# Reshaping a nanobody against a bacterial DUF427 protein

The starting design was a 122-residue nanobody that met its target, a bacterial DUF427 domain-containing protein, mainly through its second and third binding loops, CDR2 and CDR3.

Target sequence: MKINYDDHVLADSDRTVIVENNHYFPREDVDMEHLVKSDTQYTCPWKGAATYYSVKYGDKIMKDAAWSYEEPKEKAKHIAGHLAFDRKLI

Starting nanobody: QVQLVESGGGSVQPGGSLRLSCVVSGYTSNILSTGWFRQVPGKGLEWVSGIDRFNGGPYYADSVKGRFTISQDNAKNTVYLQMNSLKPEDTAMYYCAARVSIGGSPKGEFYWGKGTQVTVSS

Computed backbone of the complex, before any changes:
């Protein structure tokens, strides 16, 4: 599974986990240097609090185009620290 | 553009059972999950259960785990909540909700039914 922003590869992994039809990438397979933490807040009843990131590449930014559950609840521990991306990037 | 219609509420004695149904219609292709919330008058909305539309994974609040079972029939666009061993504390208005997201973001938008009343008393 590969995620691009223009000509840049944001994520590339053969070890993604699918939850609610979203691919969750292991953090080591993601270019975190082009992700900027957002102040957007959301808490899922069973996954826990989501951390949002905006994708920034050059002068372009896509707000809240990625998210992660850094300290998820029990049923979502298998995707802890993984990143998923807005489907517009797929 | 998603519509949800609940049914199956009613009055039962403690220890009884009810089965709630939620028929989902409209533009359903962007639904990520469907679930149930409940509200006692004068109190906040409490999440009860949810189901991943794609992998079928059910999730439960601790207060109902072991007593309630959520399921779905995607061919009928229907979600069910089987409620067993009902307690007076389960008395509430039960709302079906669908979380919809075009981009997959968990934040998404929620669409709500009008609710169905469940009353557990002797």
């Amino acid at each position: 599974m590969k995620i691009n922003y223009d000509d840049h590869v944001l994520a590339d992994s053969d070890r993604t986990v699918i939850v609610e039809n979203n691919h969750y990438f292991p953090r080591e397979d993601v270019d975190m240097e082009h992700l900027v933490k957002s102040d957007t807040q959301y808490t899922c009843p069973w996954k826990g609090a989501a951390t949002y990131y905006s994708v920034k590449y050059g002068d372009k930014i896509m707000k809240d185009a990625a998210w992660s559950y850094e300290e998820p609840k029990e049923k979502a521990k298998h995707i802890a620290g993984h990143l998923a991306f807005d489907r517009k990037l797929i | 553009q998603v519509q949800l219609v609940e049914s199956g509420g009613g009055s039962v004695q403690p220890g009884g059972s009810l089965r709630l149904s939620c028929v989902v219609s409209g533009y359903t292709s962007n639904i990520l999950s469907t679930g149930w919330f409940r509200q006692v008058p004068g109190k906040g909305l409490e999440w009860v259960s949810g189901i991943d539309r794609f992998n079928g994974g059910p999730y439960y609040a601790d207060s109902v785990k072991g007593r309630f079972t959520i399921s779905q029939d995607n061919a009928k666009n229907t979600v069910y909540l089987q409620m067993n061993s009902l307690k007076p504390e389960d008395t509430a208005m039960y709302y079906c909700a669908a979380r919809v997201s075009i981009g997959g973001s968990p934040k998404g938008e929620f669409y709500w039914g009008k609710g169905t009343q469940v009353t557990v008393s002797s």

Numbering is sequential along each chain, not by an antibody scheme. Every structure here, like every gain, loss or lack of change, was computed rather than measured.

The nanobody's Ser33, Asp52 and Arg99 converged on target Glu20, while Phe54 rested against target Asn21. Framework Trp47 covered the target's Pro45 and Trp46, and Tyr59 lay against its Trp46 and Lys75. In CDR3, Pro106 sat among target Tyr42, Tyr52, Trp67 and Tyr69, and Gly103 made a backbone hydrogen bond with target Arg87. Each round mutated the best design so far, called the baseline.

## Round 1: Positions 59, 99 and 106

Mutating Tyr59 to Phe, Arg99 to Tyr and Pro106 to Gly was predicted to improve binding. Arg99 had formed a salt bridge with target Glu20, but also brought positive charge near target Lys47. Tyr99 instead lay against the target's Glu20, Cys44 and Trp46 and hydrogen-bonded to its Tyr42, plausibly a better match for a site with mixed charges and aromatic rings. Phe59 kept the old partners, while Gly106 gave up most of proline's contact.

The pose shifted too: framework Phe37 reached target Trp46, and Gly104 replaced Gly103 in the backbone bond to target Arg87. No mutation could be credited alone, and all three entered the baseline.

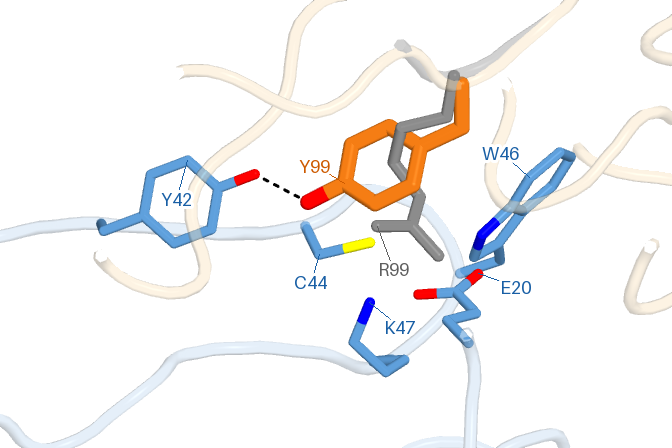
Arg99 to Tyr near target Glu20, Tyr42, Trp46 and Lys47, with the old binder laid onto the new pose, the old side chain gray, the new one orange and target residues blue. Each close-up shows one of several predicted models, with close polar atoms joined by dashes; only those that persist from model to model count as bonds in the text.

## Round 2: Positions 59, 106 and 107

Phe59 to Val, Gly106 to Ile and Lys107 to Tyr gave a large predicted loss and were discarded. The complex could not be modelled reliably, so the new contacts were unknown. Valine may have been too short to reach target Trp46 and Lys75, or the bulkier CDR3 may have fitted poorly beside target Tyr42 and Tyr52.

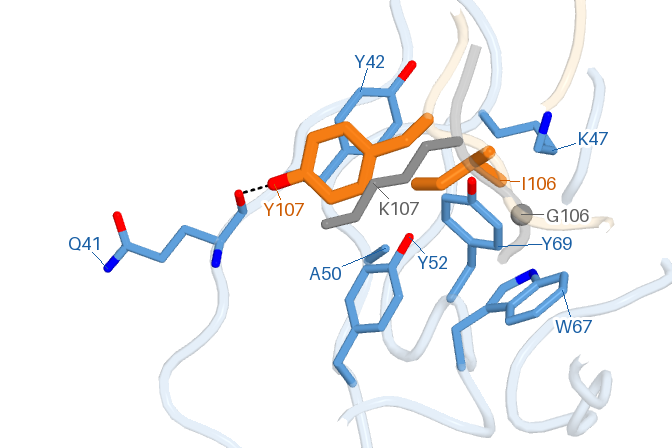
Lys107 to Tyr and Gly106 to Ile, with target Tyr42, Tyr52, Trp67 and Tyr69.

## Round 3: Positions 33 and 104

With Ser33 to Arg and Gly104 to His, predicted affinity fell sharply, and the baseline stood. Ser33 in CDR1 had hydrogen-bonded to target Glu20, and the backbone of Gly104 to target Arg87. No dependable pose emerged. Both mutations put a large side chain where a small residue had approached closely, so crowding was one possible cause.

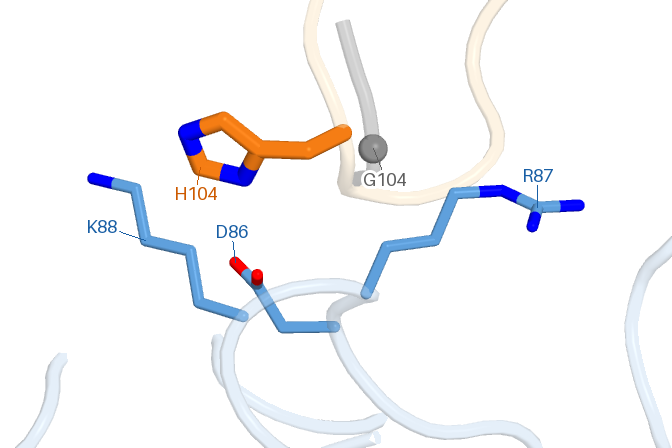
Gly104 to His beside target Asp86, Arg87 and Lys88.

## Round 4: Position 53

Arg53 to Thr was predicted to be neutral and was not retained. Neither residue at this CDR2 position made lasting contact with the target, consistent with the indifference to losing a long, charged side chain.

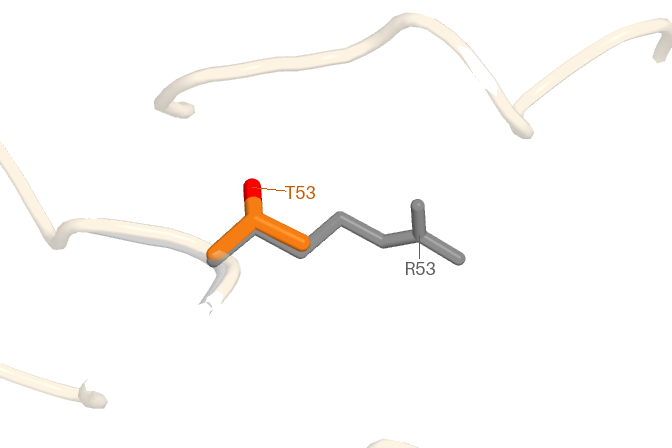
Arg53 to Thr, with no target residue close enough to be drawn.

## Round 5: Positions 104 and 108

Gly104 to Ile with Gly108 to Trp was predicted to be strongly deleterious, and both glycines stayed. Their backbones had hydrogen-bonded to target Arg87 and Tyr42, respectively, whereas the variant's placement was uncertain. Glycine permits close approaches and unusual backbone angles, either of which these bulky replacements might have prevented.

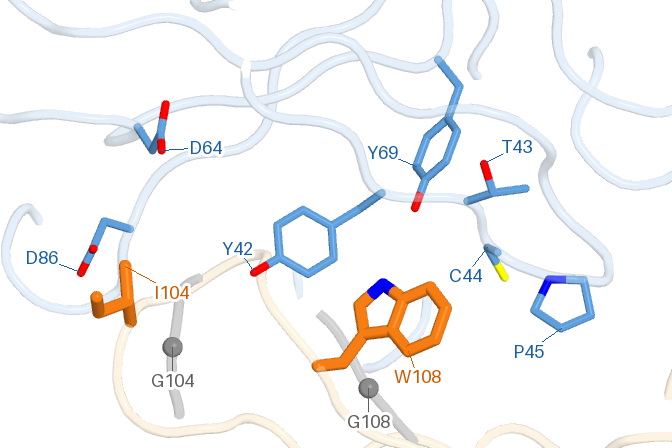
Gly108 to Trp and Gly104 to Ile, with target residues including Tyr42, Pro45 and Asp86.

## Round 6: Position 110

Phe110 to Leu produced a predicted gain and joined the baseline. Both CDR3 side chains leaned on target Pro45 and Trp46, so the contacts did not explain the difference. The smaller, more flexible leucine may have settled more comfortably against this hydrophobic loop.

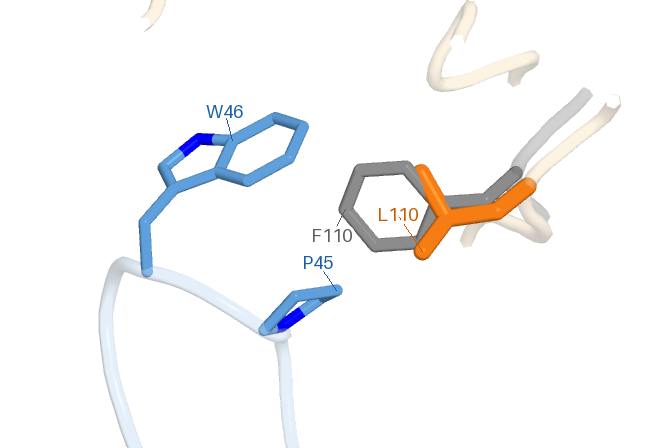
Phe110 to Leu next to target Pro45 and Trp46.

## Round 7: Position 107

Lys107 to Pro was predicted to impair binding severely and was dropped. Lysine had lain along target Tyr42 and Tyr52, an arrangement suited to its long hydrocarbon stem. Proline lacks that reach, restricts the backbone and has no amide hydrogen to donate. Any of these could have mattered, but the variant gave no trustworthy pose to inspect.

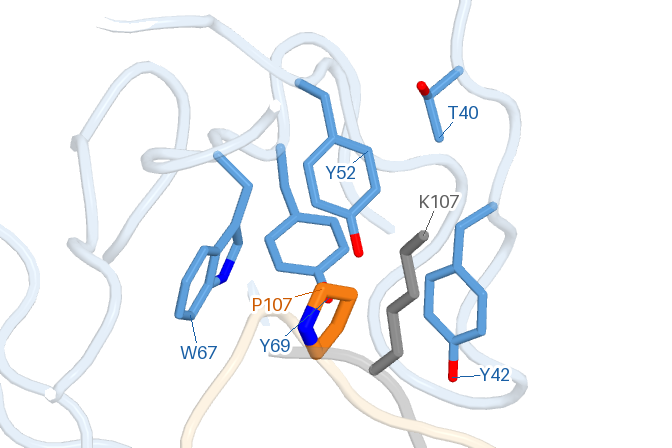
Lys107 to Pro, with target Thr40, Tyr42, Tyr52, Trp67 and Tyr69.

## Round 8: Position 54

After Phe54 to Tyr, predicted affinity was essentially unchanged, and phenylalanine was kept. The CDR2 ring still met target Asn21 but no longer Glu20, and Leu110 lost touch with target Pro45. The added hydroxyl found no hydrogen-bonding partner on the target.

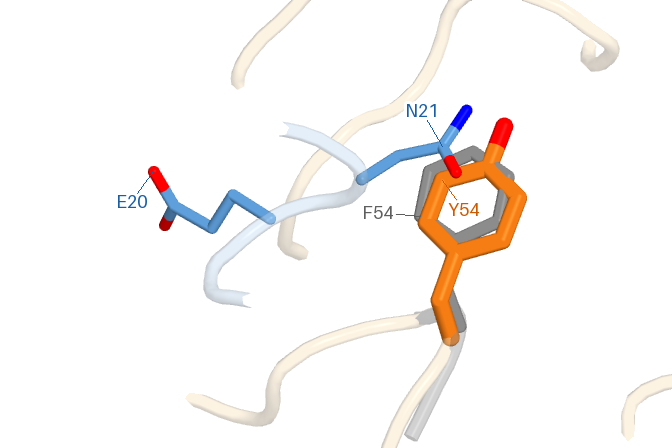
Phe54 to Tyr beside target Glu20 and Asn21.

## Round 9: Positions 59 and 106

Combining Phe59 to Asn with Gly106 to Leu brought a steep predicted loss, leaving the baseline in place. The binding arrangement was again unresolved. As in round 2, the ring facing target Trp46 and Lys75 was removed while position 106 grew, so the two effects could not be separated.

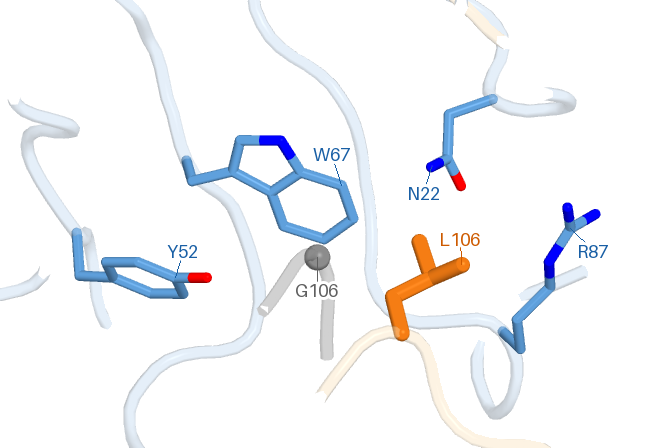
Gly106 to Leu near target Tyr52, Trp67 and Arg87, with the variant laid onto the earlier design's pose.

## Round 10: Positions 33 and 57

Ser33 to Val together with Gly57 to Ile was predicted to be beneficial, and both were carried forward. Valine gave up serine's hydrogen bond to target Glu20 but nestled against that residue and target Trp46, suggesting that a compact nonpolar group could serve here. Phe37 gained contact with target Pro45, while Phe54 drew away from target Glu20 and Tyr99 from Glu20 and Cys44. Position 57 in CDR2 had no regular target partner before or after, although an indirect contribution remained possible.

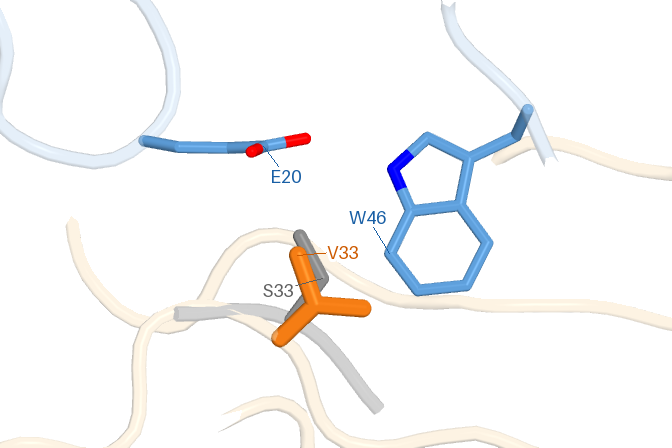
Ser33 to Val alongside target Glu20 and Trp46.

## Round 11: Positions 53 and 103

When Arg53 to Thr was paired with Gly103 to Asn, predicted affinity rose, and the pair entered the baseline. Position 53 remained clear of the target, and Asn103, like glycine, only grazed target Asp86 and Arg87. The neutral result of round 4 pointed toward Asn103 as the cause, but came from an earlier baseline. The contacts offered no explanation.

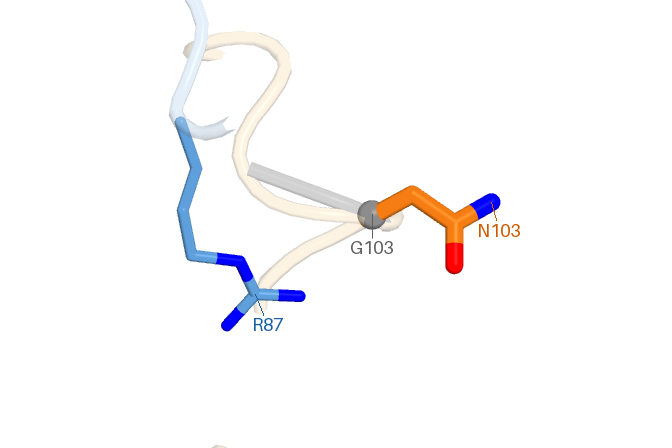
Gly103 to Asn near target Arg87.

## Round 12: Position 104

Gly104 to Ser lowered predicted affinity and was set aside. Serine preserved the backbone bond to target Arg87 and added a hydrogen bond to target Asp86, while Ser105 and Leu110 gained contact with target Trp67 and Trp46, respectively. Extra contacts therefore did not guarantee a predicted gain. A cost in loop conformation may have outweighed them.

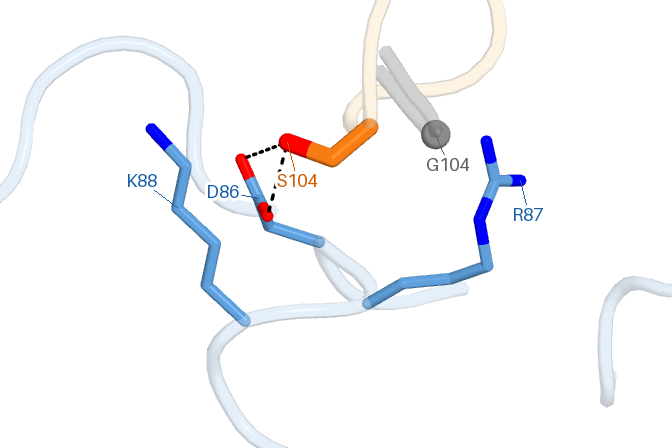
Gly104 to Ser, with target Asp86, Arg87 and Lys88.

## Round 13: Positions 54, 99 and 105

Phe54 to Tyr, Tyr99 to Phe and Ser105 to Asp were together predicted to impair binding, and none was kept. Phe99 still met target Trp46 but lacked the hydroxyl that had bonded to target Tyr42. Asp105 retained the backbone bond to target Tyr52, and Tyr54 stayed against target Asn21. Since Tyr54 had been neutral earlier, the missing hydroxyl or the new charge at 105 seemed the likelier cause.

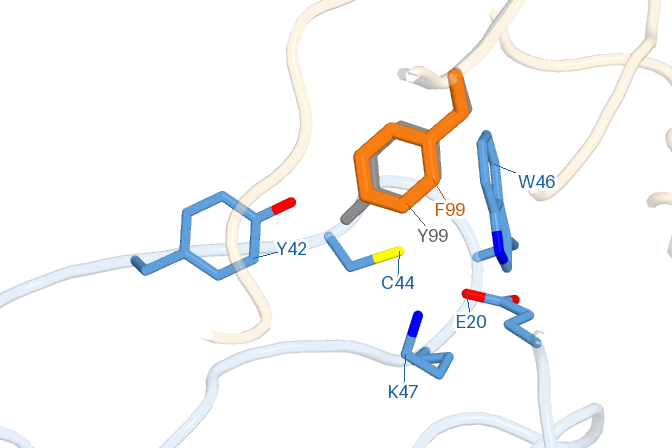
Tyr99 to Phe among target Glu20, Tyr42, Cys44, Trp46 and Lys47.

## Round 14: Positions 52, 54 and 104

Asp52 to Glu, Phe54 to Glu and Gly104 to Thr left predicted affinity about level, so the baseline was unchanged. The longer Glu52 kept its hydrogen bond to the backbone of target Glu20 and reached target Lys75 to form a salt bridge. Glu54 still touched target Asn21. Thr104 held the backbone bond to target Arg87, leaned on that residue and hydrogen-bonded to target Asp86. Given the result with serine, a cost at 104 might have been offset in CDR2, though these mutations were not tested separately.

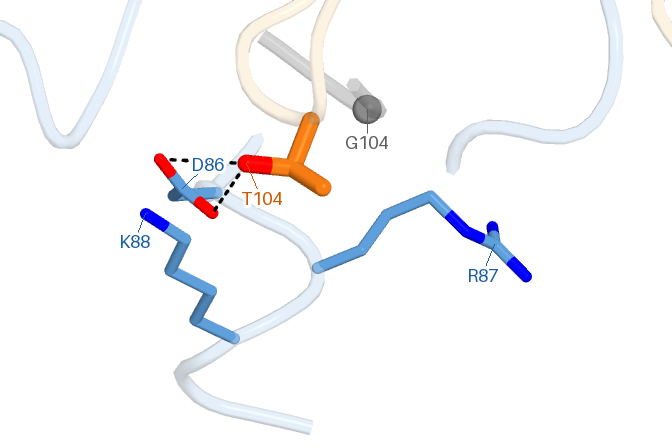
Gly104 to Thr beside target Asp86, Arg87 and Lys88.

## Round 15: Position 103

Asn103 to Pro caused a large predicted loss and was rejected. Asparagine had only brushed target Asp86 and Arg87, so lost contact was an unlikely explanation. No reliable pose was obtained, but proline may have distorted the backbone next to Gly104.

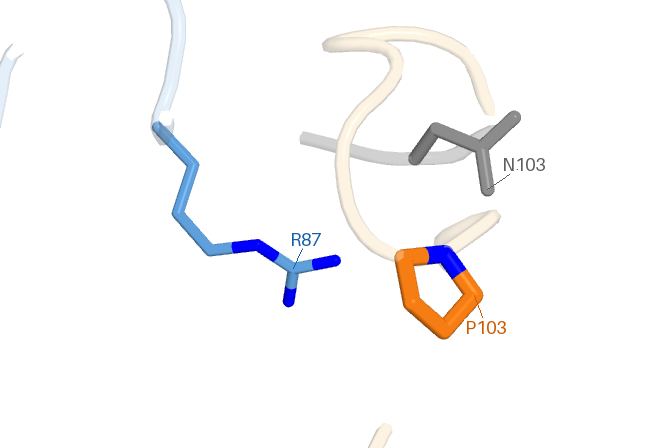
Asn103 to Pro near target Arg87, with the variant laid onto the earlier design's pose.

## Round 16: Positions 32, 55 and 59

With Leu32 to Tyr, Asn55 to Arg and Phe59 to Tyr, predicted affinity was far lower, and the baseline remained. Leu32 in CDR1 had rested on target Glu20, and Asn55 in CDR2 had skimmed target Ile18. Tyrosine at 59 had fitted in the starting design, so suspicion fell more on the enlarged side chains at 32 and 55. The pose was too uncertain to confirm this.

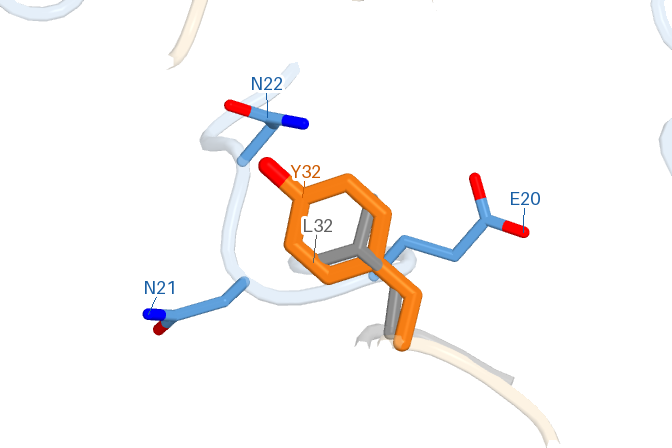
Leu32 to Tyr, with target Glu20, Asn21 and Asn22.

## Round 17: Positions 103, 104 and 106

Asn103 to Asp, Gly104 to Asp and Gly106 to Lys were predicted to be highly deleterious and were not adopted. Aspartates might seem suited to target Arg87, but target Asp86 lay beside it and could have repelled them. The mutations also removed two glycines from the loop. Without a credible model of the complex, charge and shape effects could not be distinguished.

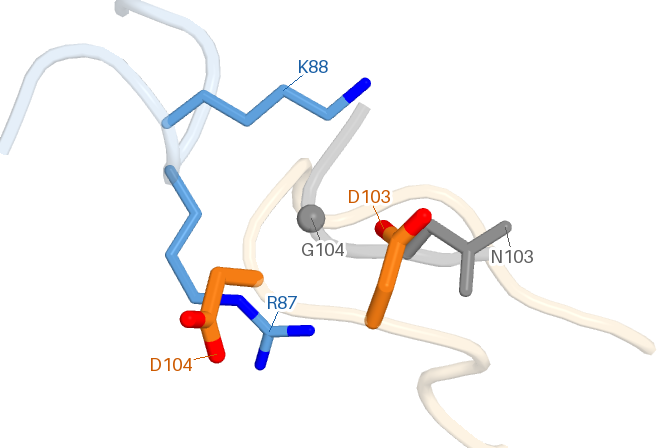
Gly104 to Asp and Asn103 to Asp near target Arg87 and Lys88, with the variant laid onto the earlier design's pose.

## Round 18: Positions 32, 103 and 105

Predicted affinity fell steeply with Leu32 to Thr, Asn103 to Thr and Ser105 to Leu, and the variant was discarded. Thr32 still touched target Glu20 and Leu105 kept the backbone bond to target Tyr52, while Thr103 had no persistent partner. The losses appeared at unmutated residues: Gly104 and Gly108 no longer bonded to target Arg87 and Tyr42, and Lys107 stopped lying against target Tyr52. This suggested that CDR3 had been unseated.

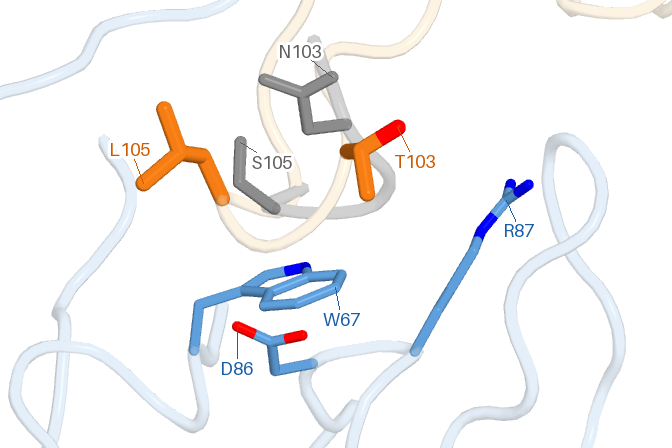
Ser105 to Leu and Asn103 to Thr, with target Trp67, Asp86 and Arg87.

## Round 19: Position 32

Leu32 to Pro was predicted to impair binding, so leucine stayed. Both residues touched target Glu20, leaving the contacts uninformative. Proline may have fitted less snugly or constrained CDR1 unfavorably.

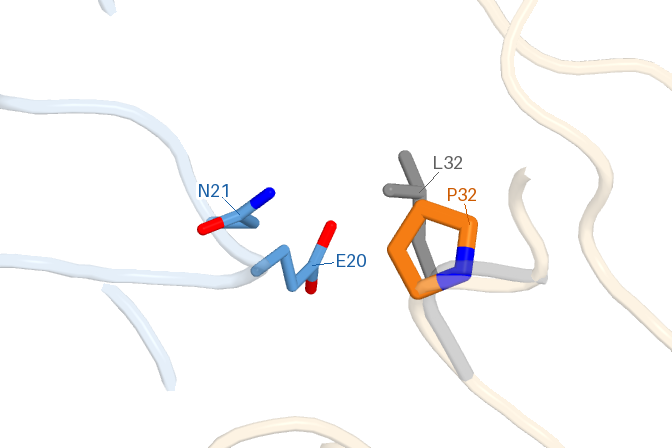
Leu32 to Pro beside target Glu20 and Asn21.

## The final design

The best design was the baseline established in round 11. It carried Ser33 to Val, Arg53 to Thr, Gly57 to Ile, Tyr59 to Phe, Arg99 to Tyr, Gly103 to Asn, Pro106 to Gly and Phe110 to Leu. Its predicted affinity was far higher than the starting design's, and its interface was modelled with confidence.

Final nanobody: QVQLVESGGGSVQPGGSLRLSCVVSGYTSNILVTGWFRQVPGKGLEWVSGIDTFNGIPFYADSVKGRFTISQDNAKNTVYLQMNSLKPEDTAMYYCAAYVSINGSGKGELYWGKGTQVTVSS

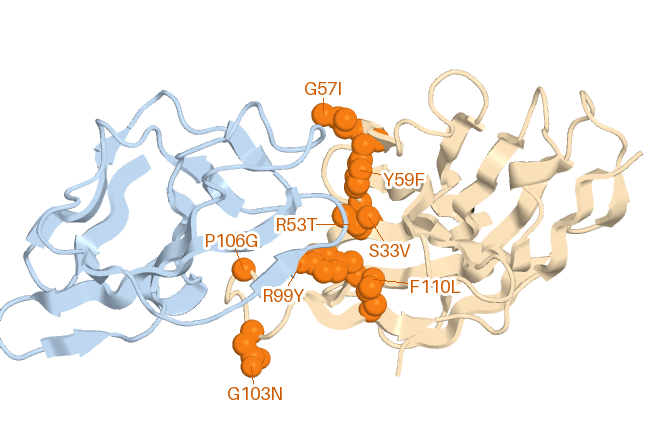
The whole final complex, with the target pale blue, the binder pale orange and side chains that differ from the start shown as orange spheres.

## What this target wants from a binder

The predictions favored a hydrophobic surround for target Trp46, supplied by the nanobody's Val33, Phe37, Trp47, Phe59 and Tyr99, with Tyr99 also offering a hydroxyl to target Tyr42. Leucine was preferred to phenylalanine at 110, although it made no steady contact in the final model. At the target's Glu20–Asn21 loop, Leu32 and Phe54 provided nonpolar contact and Asp52 a hydrogen bond to the backbone, with position 54 tolerating some variation.

In CDR3, the predictions favored preserving the backbone hydrogen bonds from Gly104 to target Arg87, Ser105 and Lys107 to target Tyr52, and Gly108 to target Tyr42. The preferred loop had asparagine at 103, small residues at 104, 105, 106 and 108, and a long lysine along the target's tyrosines. The predictions argued against proline at 32, 103 or 107 and, less firmly because the mutations came in groups, against bulk or charge in place of the CDR3 glycines and loss of the ring at 59.